# Tuning a minibinder against a Spirochaetales PIN domain

The target, a predicted nucleic acid-binding protein with a PIN domain: MSEIIIDSVCILEFLLNRKSKEVVQNTVGKSRLLAPDCLPCEIGNAVSKLIKKSLITVVDGVAVYHELARIPIRFIEPDIPSSIVIAGESGCSAYEAYYISLAKQLSLPLFTMNENMKEIAISRGVKCL

The starting minibinder: NEEEEEAQRKILRLIIRDAEKFIKELREDEGSSSSALALAERILRAARRRLEEGASGAFNLASAIFRLKQASARGFTEEDEEEIEKLI

A model of the two together, with the target as the first chain:
Amino acid sequence: MSEIIIDSVCILEFLLNRKSKEVVQNTVGKSRLLAPDCLPCEIGNAVSKLIKKSLITVVDGVAVYHELARIPIRFIEPDIPSSIVIAGESGCSAYEAYYISLAKQLSLPLFTMNENMKEIAISRGVKCL
Amino acid sequence: NEEEEEAQRKILRLIIRDAEKFIKELREDEGSSSSALALAERILRAARRRLEEGASGAFNLASAIFRLKQASARGFTEEDEEEIEKLI
């Protein structure tokens, strides 16, 4: 059974039944999912922005977070010092660095739809799906 | 605790509003599923009852109405009905 690091955009595409939902399902397959423990907060932040734009209701946002808990994801605390180094060297955001650092630390492939994260991850020797 | 119960009441009131709006939309849509309408009405009744009797299970009902809206948009199935009923 393979393991992959998955980012919040992929999870949100799946939970909100967006255009890329099938791509996410096919790429994930039967893999075990891991993510930095910031992922739920990122979902909360993303959902709050959608509510402010009136793209989803408050009930929808609460449901998305509750549905997230039904997905078996192993959350791991990222190595913050290593993440700071990656961010400083690459110019990426802290959250992007957390995913890259975790994928590198665990030697696992990274599944992301964030092109900047993907480019930086590849340059640092991380396999991207 | 009293803070958690108040949060549940607020969510239940919002579920009632979402369900009422969705039921209206389903009745206006000639292609809507009768099973979807029946489930939406059950969710509405459940939310109202829980608000009166003691605010519990709001998050399961939020998931129920959310899943129902998604399933109705893509084609409502018997599997969707069974999964949603478990949340009510």
């Amino acid at each position: 059974m393979s393991e992959i690091i998955i980012d919040s955009v992929c999870i949100l595409e799946f939970l909100l039944n967006r255009k890329s939902k099938e791509v996410v399902q096919n790429t994930v397959g039967k893999s075990r999912l891991l993510a930095p423990d910031c992922l739920p907060c990122e979902i909360g932040n993303a959902v709050s922005k959608l509510i402010k734009k009136s793209l989803i209701t408050v009930v929808d946002g609460v449901a998305v977070y509750h549905e997230l808990a039904r997905i078996p994801i192993r959350f791991i605390e990222p190595d913050i010092p290593s993440s700071i180094v990656i961010a400083g060297e690459s110019g990426c955001s802290a959250y992007e660095a957390y995913y890259i650092s975790l994928a590198k630390q665990l030697s696992l492939p990274l599944f992301t739809m964030n092109e900047n994260m993907k480019e930086i991850a590849i340059s640092r020797g991380v396999k991207c799906l | 605790n009293e803070e958690e119960e108040e949060a549940q009441r607020k969510i239940l009131r919002l579920i009632i509003r979402d369900a009422e709006k969705f039921i209206k939309e389903l009745r206006e849509d000639e292609g809507s599923s009768s099973s979807a309408l029946a489930l939406a009405e059950r969710i509405l009744r459940a939310a109202r009852r829980r608000l009166e009797e003691g605010a519990s299970g709001a998050f399961n009902l939020a998931s129920a109405i959310f899943r129902l809206k998604q399933a109705s948009a893509r084609g409502f199935t018997e599997e969707d009905e069974e999964e949603i009923e478990k949340l009510i």

The site combines a mostly helical stretch of the target, Thr57 to Arg70, with a patch around its Leu15 and Leu16. The binder meets it with helices 1 and 3. All structures and outcomes here are computed, and none has been checked by experiment.

Each variant is built from and compared with the reference, the best design so far. Mutations are always in the binder.

## The face of helix 3

Binder Asn60 hydrogen-bonds to the target's His66 and Arg70. What does N60W do?

Predicted affinity rises, and this variant becomes the reference. Trp60 lies against the same residues, while binder Ser63 gains contact with target Glu67. A broad aromatic ring probably suits the flat histidine and arginine groups better than a small amide does.

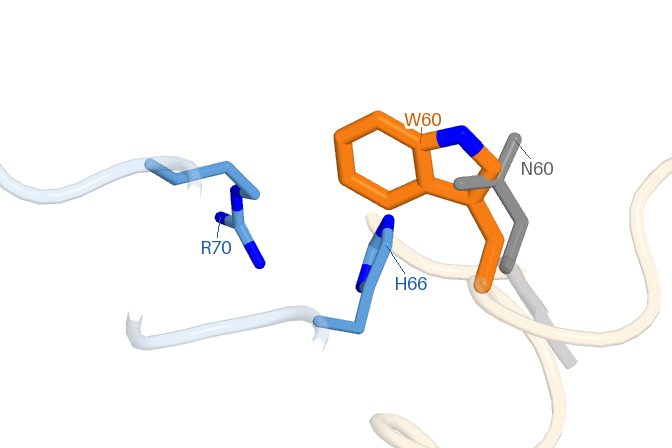
N60W beside target His66 and Arg70, with the old side chain gray, the new one orange and target residues blue. Throughout, dashed lines are the polar contacts of just the one model drawn; the description keeps to bonds found in a majority of the models.

Binder Ala62 rests on target Ala63, and binder Arg67 forms a salt bridge with target Glu67. How does A62F with R67P fare?

Predicted affinity falls steeply, and the binder cannot be placed reliably. Phenylalanine may crowd a tight spot, while proline removes the charge and can distort the helix.

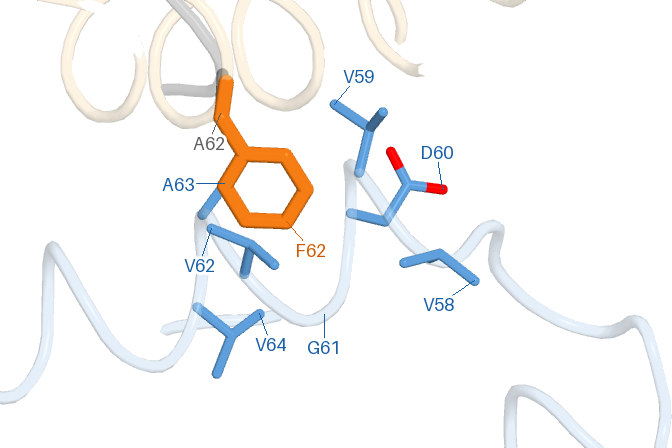
A62F, overlaid on the reference pose, with target Val58 through Ala64's position, occupied by Val64.

## Helix 1 and the target's valines

Binder Leu14 leans on target Val58. What follows from L14M?

The predicted affinity falls. Met14 still meets Val58, so the contacts do not explain the loss, though a more flexible side chain may cost more to hold in place.

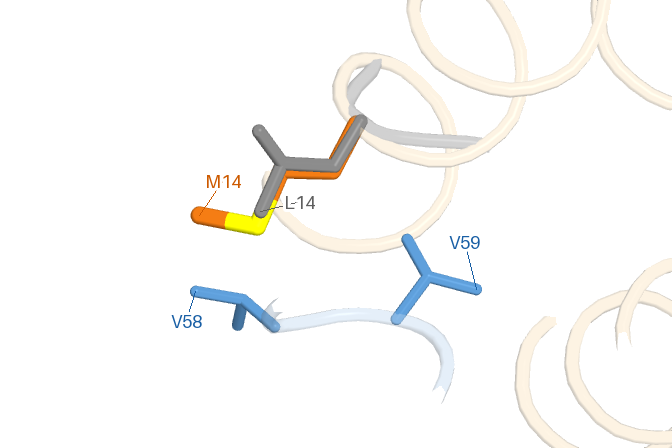
L14M near target Val58 and Val59.

Binder Ile11 only grazes target Val62. What about I11L?

Predicted affinity is essentially unchanged, and the reference stays. Leu11 sits more fully against Val62, but binder Ala62 and Ser63 lose packing against target Ala63 and Glu67, respectively. The changes may cancel.

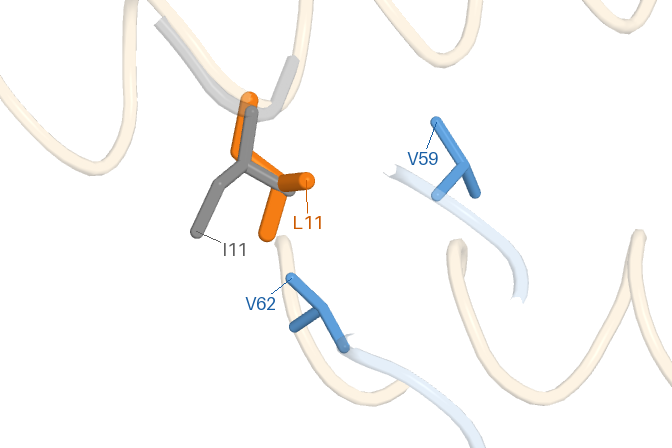
I11L near target Val59 and Val62.

## Helix 3 along the target helix

Binder Phe59 covers target Val62 and His66. What is the effect of F59A?

Predicted affinity falls sharply, leaving no dependable binding arrangement. This lone mutation points to the ring as an anchor, presumably because a methyl group cannot cover the same surface.

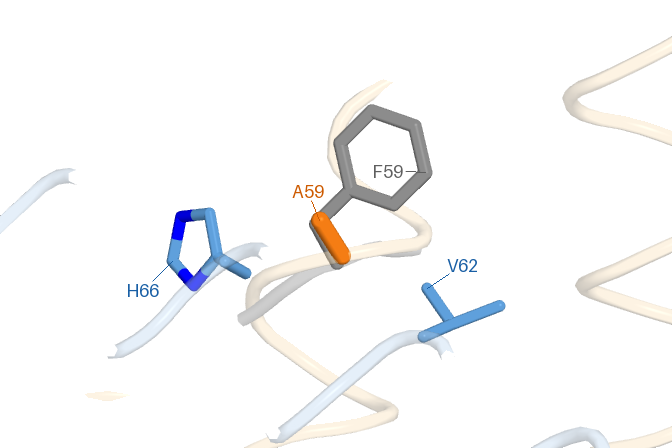
F59A with target Val62 and His66.

Binder Phe66 spans the target's Leu16, Asp60, Ala63 and Val64, beside the contact that binder Ala62 makes with Ala63. What happens with A62S and F66R?

There is a large fall in predicted affinity, and the binder's position becomes uncertain. Both mutations bring polar groups to a largely nonpolar surface, so either could be responsible.

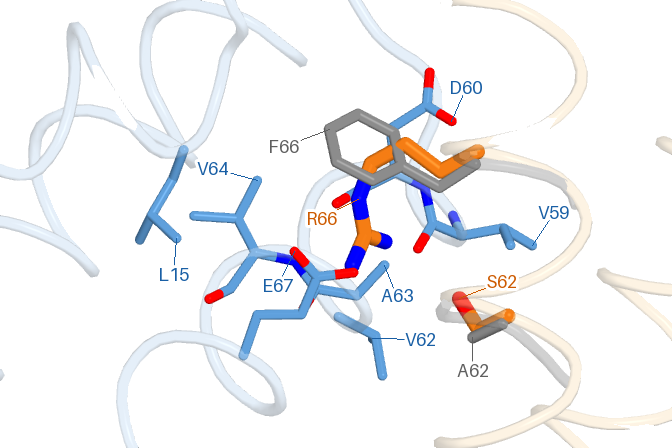
F66R and A62S, overlaid on the reference pose, near target Asp60, Ala63 and Val64.

Binder Trp60 contacts target His66 and Arg70, while binder Ser63 hydrogen-bonds to His66 and touches target Glu67. How do W60F and S63P perform together?

Predicted affinity falls a long way. Phe60 holds no lasting contact, and Pro63 meets target Ala63 and His66 without the hydrogen bond. Binder Ile11 and Ala62 gain contacts with target Val59 and Val62, respectively, suggesting a shifted fit. The smaller ring or a proline-strained helix could explain the loss.

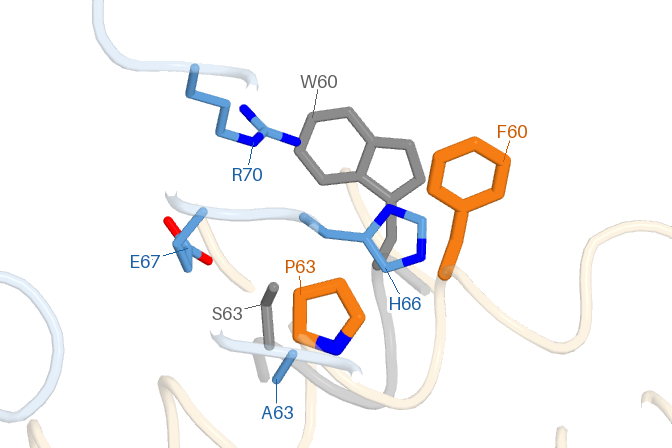
S63P and W60F among target Ala63, His66, Glu67 and Arg70.

Binder Phe66 covers the patch around target Ala63, and binder Arg67 pairs with target Glu67 while lying near the like-charged Lys21. What comes of F66N with R67Y?

Predicted affinity again falls heavily, with no trustworthy placement. Giving up both nonpolar cover and a salt bridge probably outweighs any relief from repulsion.

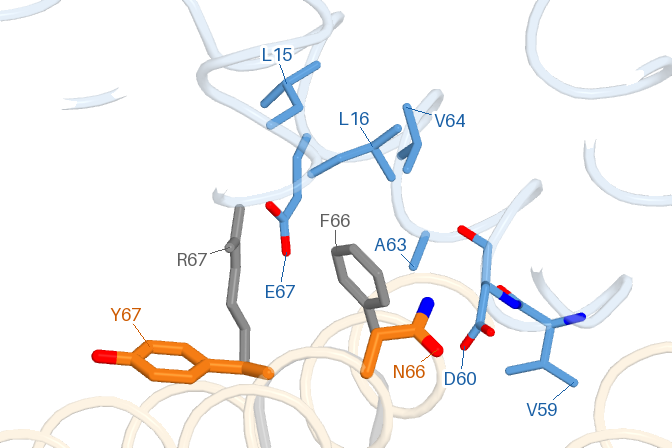
F66N and R67Y, overlaid on the reference pose, near target Leu16, Ala63, Val64 and Glu67.

Binder Lys69 forms a salt bridge with target Asp60, and binder Ala62 touches target Ala63. Where do A62S and K69G lead?

They lead to a steep fall in predicted affinity and an unresolved docking position. Glycine removes the charge pair and tends to loosen helices, but serine may also contribute.

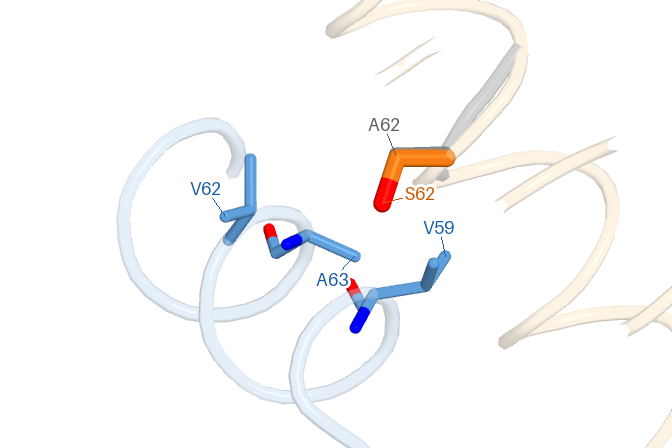
A62S, overlaid on the reference pose, with target Val59, Val62 and Ala63.

Binder Phe59 lies on target Val62 and His66, and binder Phe66 on the patch around target Ala63. What do F59N and F66H do?

Predicted affinity falls drastically, and no reliable complex emerges. Losing the ring at 59 may be enough, as F59A suggests, so histidine's effect remains unknown.

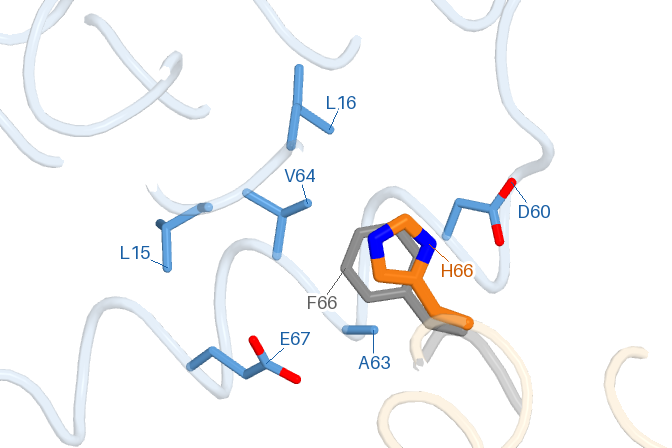
F66H, overlaid on the reference pose, near target Leu16, Asp60, Ala63 and Val64.

## The two helices and the rim of the site

Binder Leu14 contacts target Val58, while binder Phe66 reaches from target Leu16 to Val64. How does L14E with F66L compare?

The fall in predicted affinity is large. Glu14 leaves Val58 and only brushes target Val59, and Leu66 keeps just target Asp60 and Ala63. Binder Gln70 trades its hydrogen bond to the backbone of target Leu16 for contact with Asn17. A charge beside the valines is plausibly costly, but these mutations cannot be separated here.

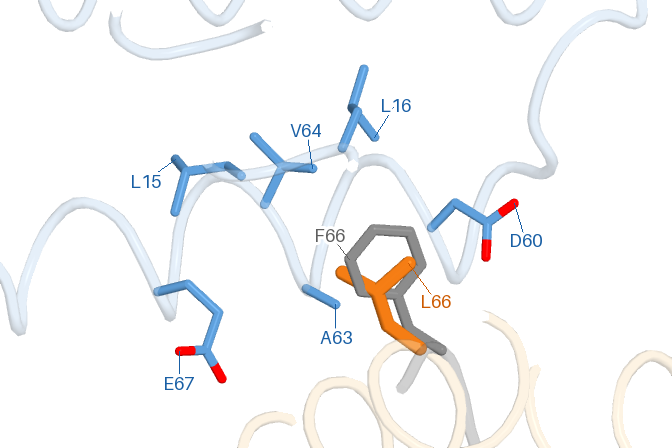
F66L near target Leu16, Asp60, Ala63 and Val64.

Binder Ala7 has no persistent target contact, and binder Gln70 hydrogen-bonds to the backbone of target Leu16. What results from A7F and Q70L?

Predicted affinity rises, and both mutations enter the reference. Leu70 nestles against target Leu16 and Asn17, while Phe7 still makes no regular contact. Nonpolar packing at 70 is the likelier explanation, although neither mutation is tried alone.

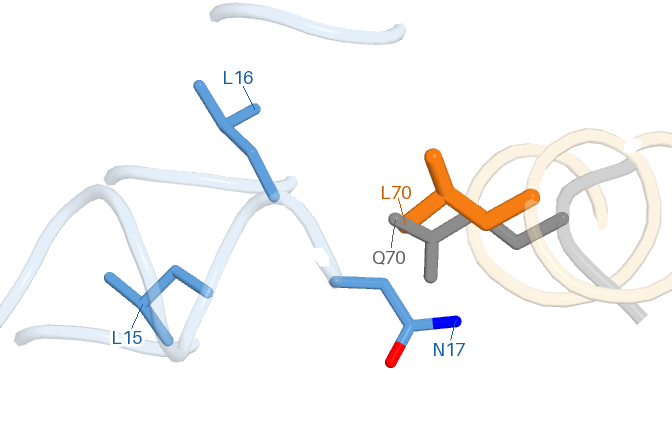
Q70L beside target Leu15, Leu16 and Asn17.

Binder Ile15 sits on target Val59, and binder Trp60 on target His66 and Arg70. What happens under I15V and W60Y?

Predicted affinity falls markedly. Val15 keeps Val59, but Tyr60 retains only His66. Binder Phe66 also loses contact with target Glu67, and binder Arg67 comes close to the like-charged Arg70. Both new side chains are smaller, and either may leave the interface underfilled.

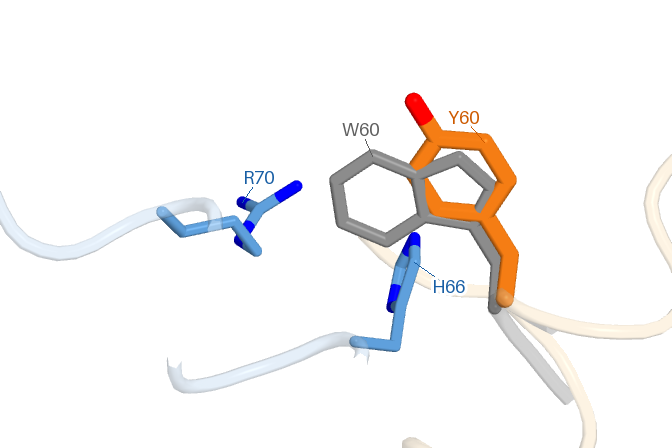
W60Y with target His66 and Arg70.

Binder Asp18 hydrogen-bonds to target Thr57 and touches Val59, close to the like-charged Asp60. Binder Phe59 covers target Val62 and His66. How do D18I and F59N fare?

Predicted affinity falls severely, and the binder has no well-defined position. Isoleucine removes both a possible repulsion and a hydrogen bond, but the missing ring at 59 could explain the result by itself.

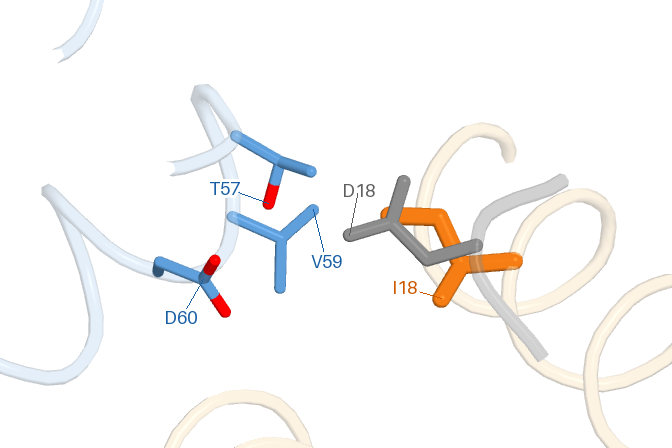
D18I near target Thr57, Val59 and Asp60.

In the present reference, binder Ala62 lightly touches target Val59 and Ala63. What does A62Y do alone?

Predicted affinity falls far below the reference. Tyr62 contacts target Val62, Ala63 and His66, and hydrogen-bonds to the histidine. However, binder Phe59 loses Val62, Trp60 loses His66, and Ser63 loses its packing on target Glu67. The bulky ring seems to displace more valuable contacts than it adds.

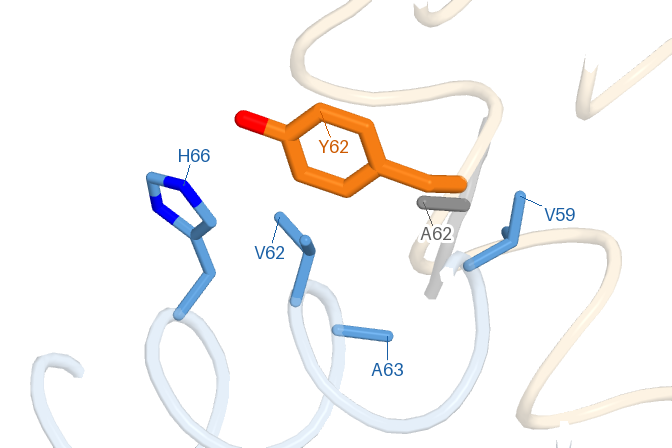
A62Y among target Val59, Val62, Ala63 and His66.

Binder Phe66 touches target Leu16, Asp60, Ala63, Val64 and Glu67, while binder Arg74 lies near the like-charged target Lys21. What follows from F66L with R74Q?

Predicted affinity rises, and both mutations are kept. Leu66 touches only Asp60 and Ala63, and binder Leu70 loses target Asn17. Gln74, however, hydrogen-bonds to the backbone of target Leu16 and Arg18. That arginine also gains a hydrogen bond from the backbone of binder Gly75 and a salt bridge with binder Asp80.

Removing a repelling charge may let this end of the binder settle in. Leucine at 66 is evidently tolerated here, which casts suspicion on L14E in the earlier pairing, though it does not show that F66L itself helps.

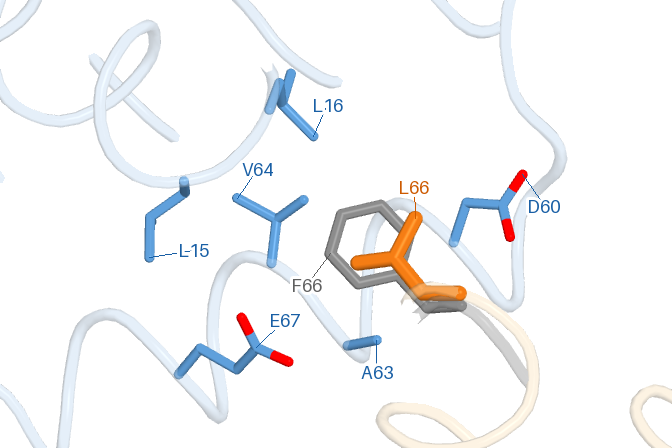
F66L with target Leu16, Asp60, Ala63, Val64 and Glu67.

## The resulting interface

The last variant is the best overall, carrying A7F, N60W, F66L, Q70L and R74Q. Its predicted affinity is far above that of the start, and its interface is modelled with confidence.

The final sequence: NEEEEEFQRKILRLIIRDAEKFIKELREDEGSSSSALALAERILRAARRRLEEGASGAFWLASAILRLKLASAQGFTEEDEEEIEKLI

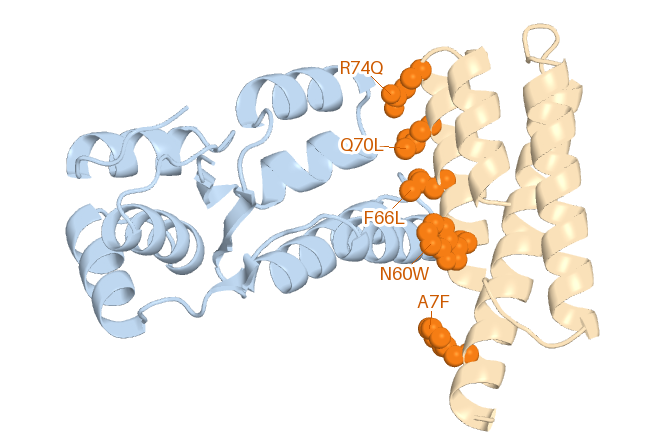
The whole final complex, with the target pale blue, the binder pale orange and side chains that differ from the start as orange spheres.

Against the target's Val62, His66 and Arg70, the predictions favor large aromatics: binder Phe59 and Trp60, the best-supported choices. Beside them, binder position 62 is best left as a small alanine facing target Ala63.

The favored designs also keep nonpolar side chains at binder 14 and 15 by target Val58 and Val59, phenylalanine or leucine at 66, and leucine at 70 against target Leu16.

Polar partners complete the modelled interface, though none is tested alone. Binder Asp18 meets target Thr57, Ser63 meets His66 and Glu67, Arg67 pairs with Glu67, and Lys69 with Asp60. Neutral Gln74, together with Gly75 and Asp80, engages target Arg18.

The predictions argue against removing the ring at 59, adding bulk at 62 or using methionine at 14. With less certainty, since these come in pairs, they disfavor smaller rings at 60, polar residues at 14 or 66, and proline or glycine within helix 3.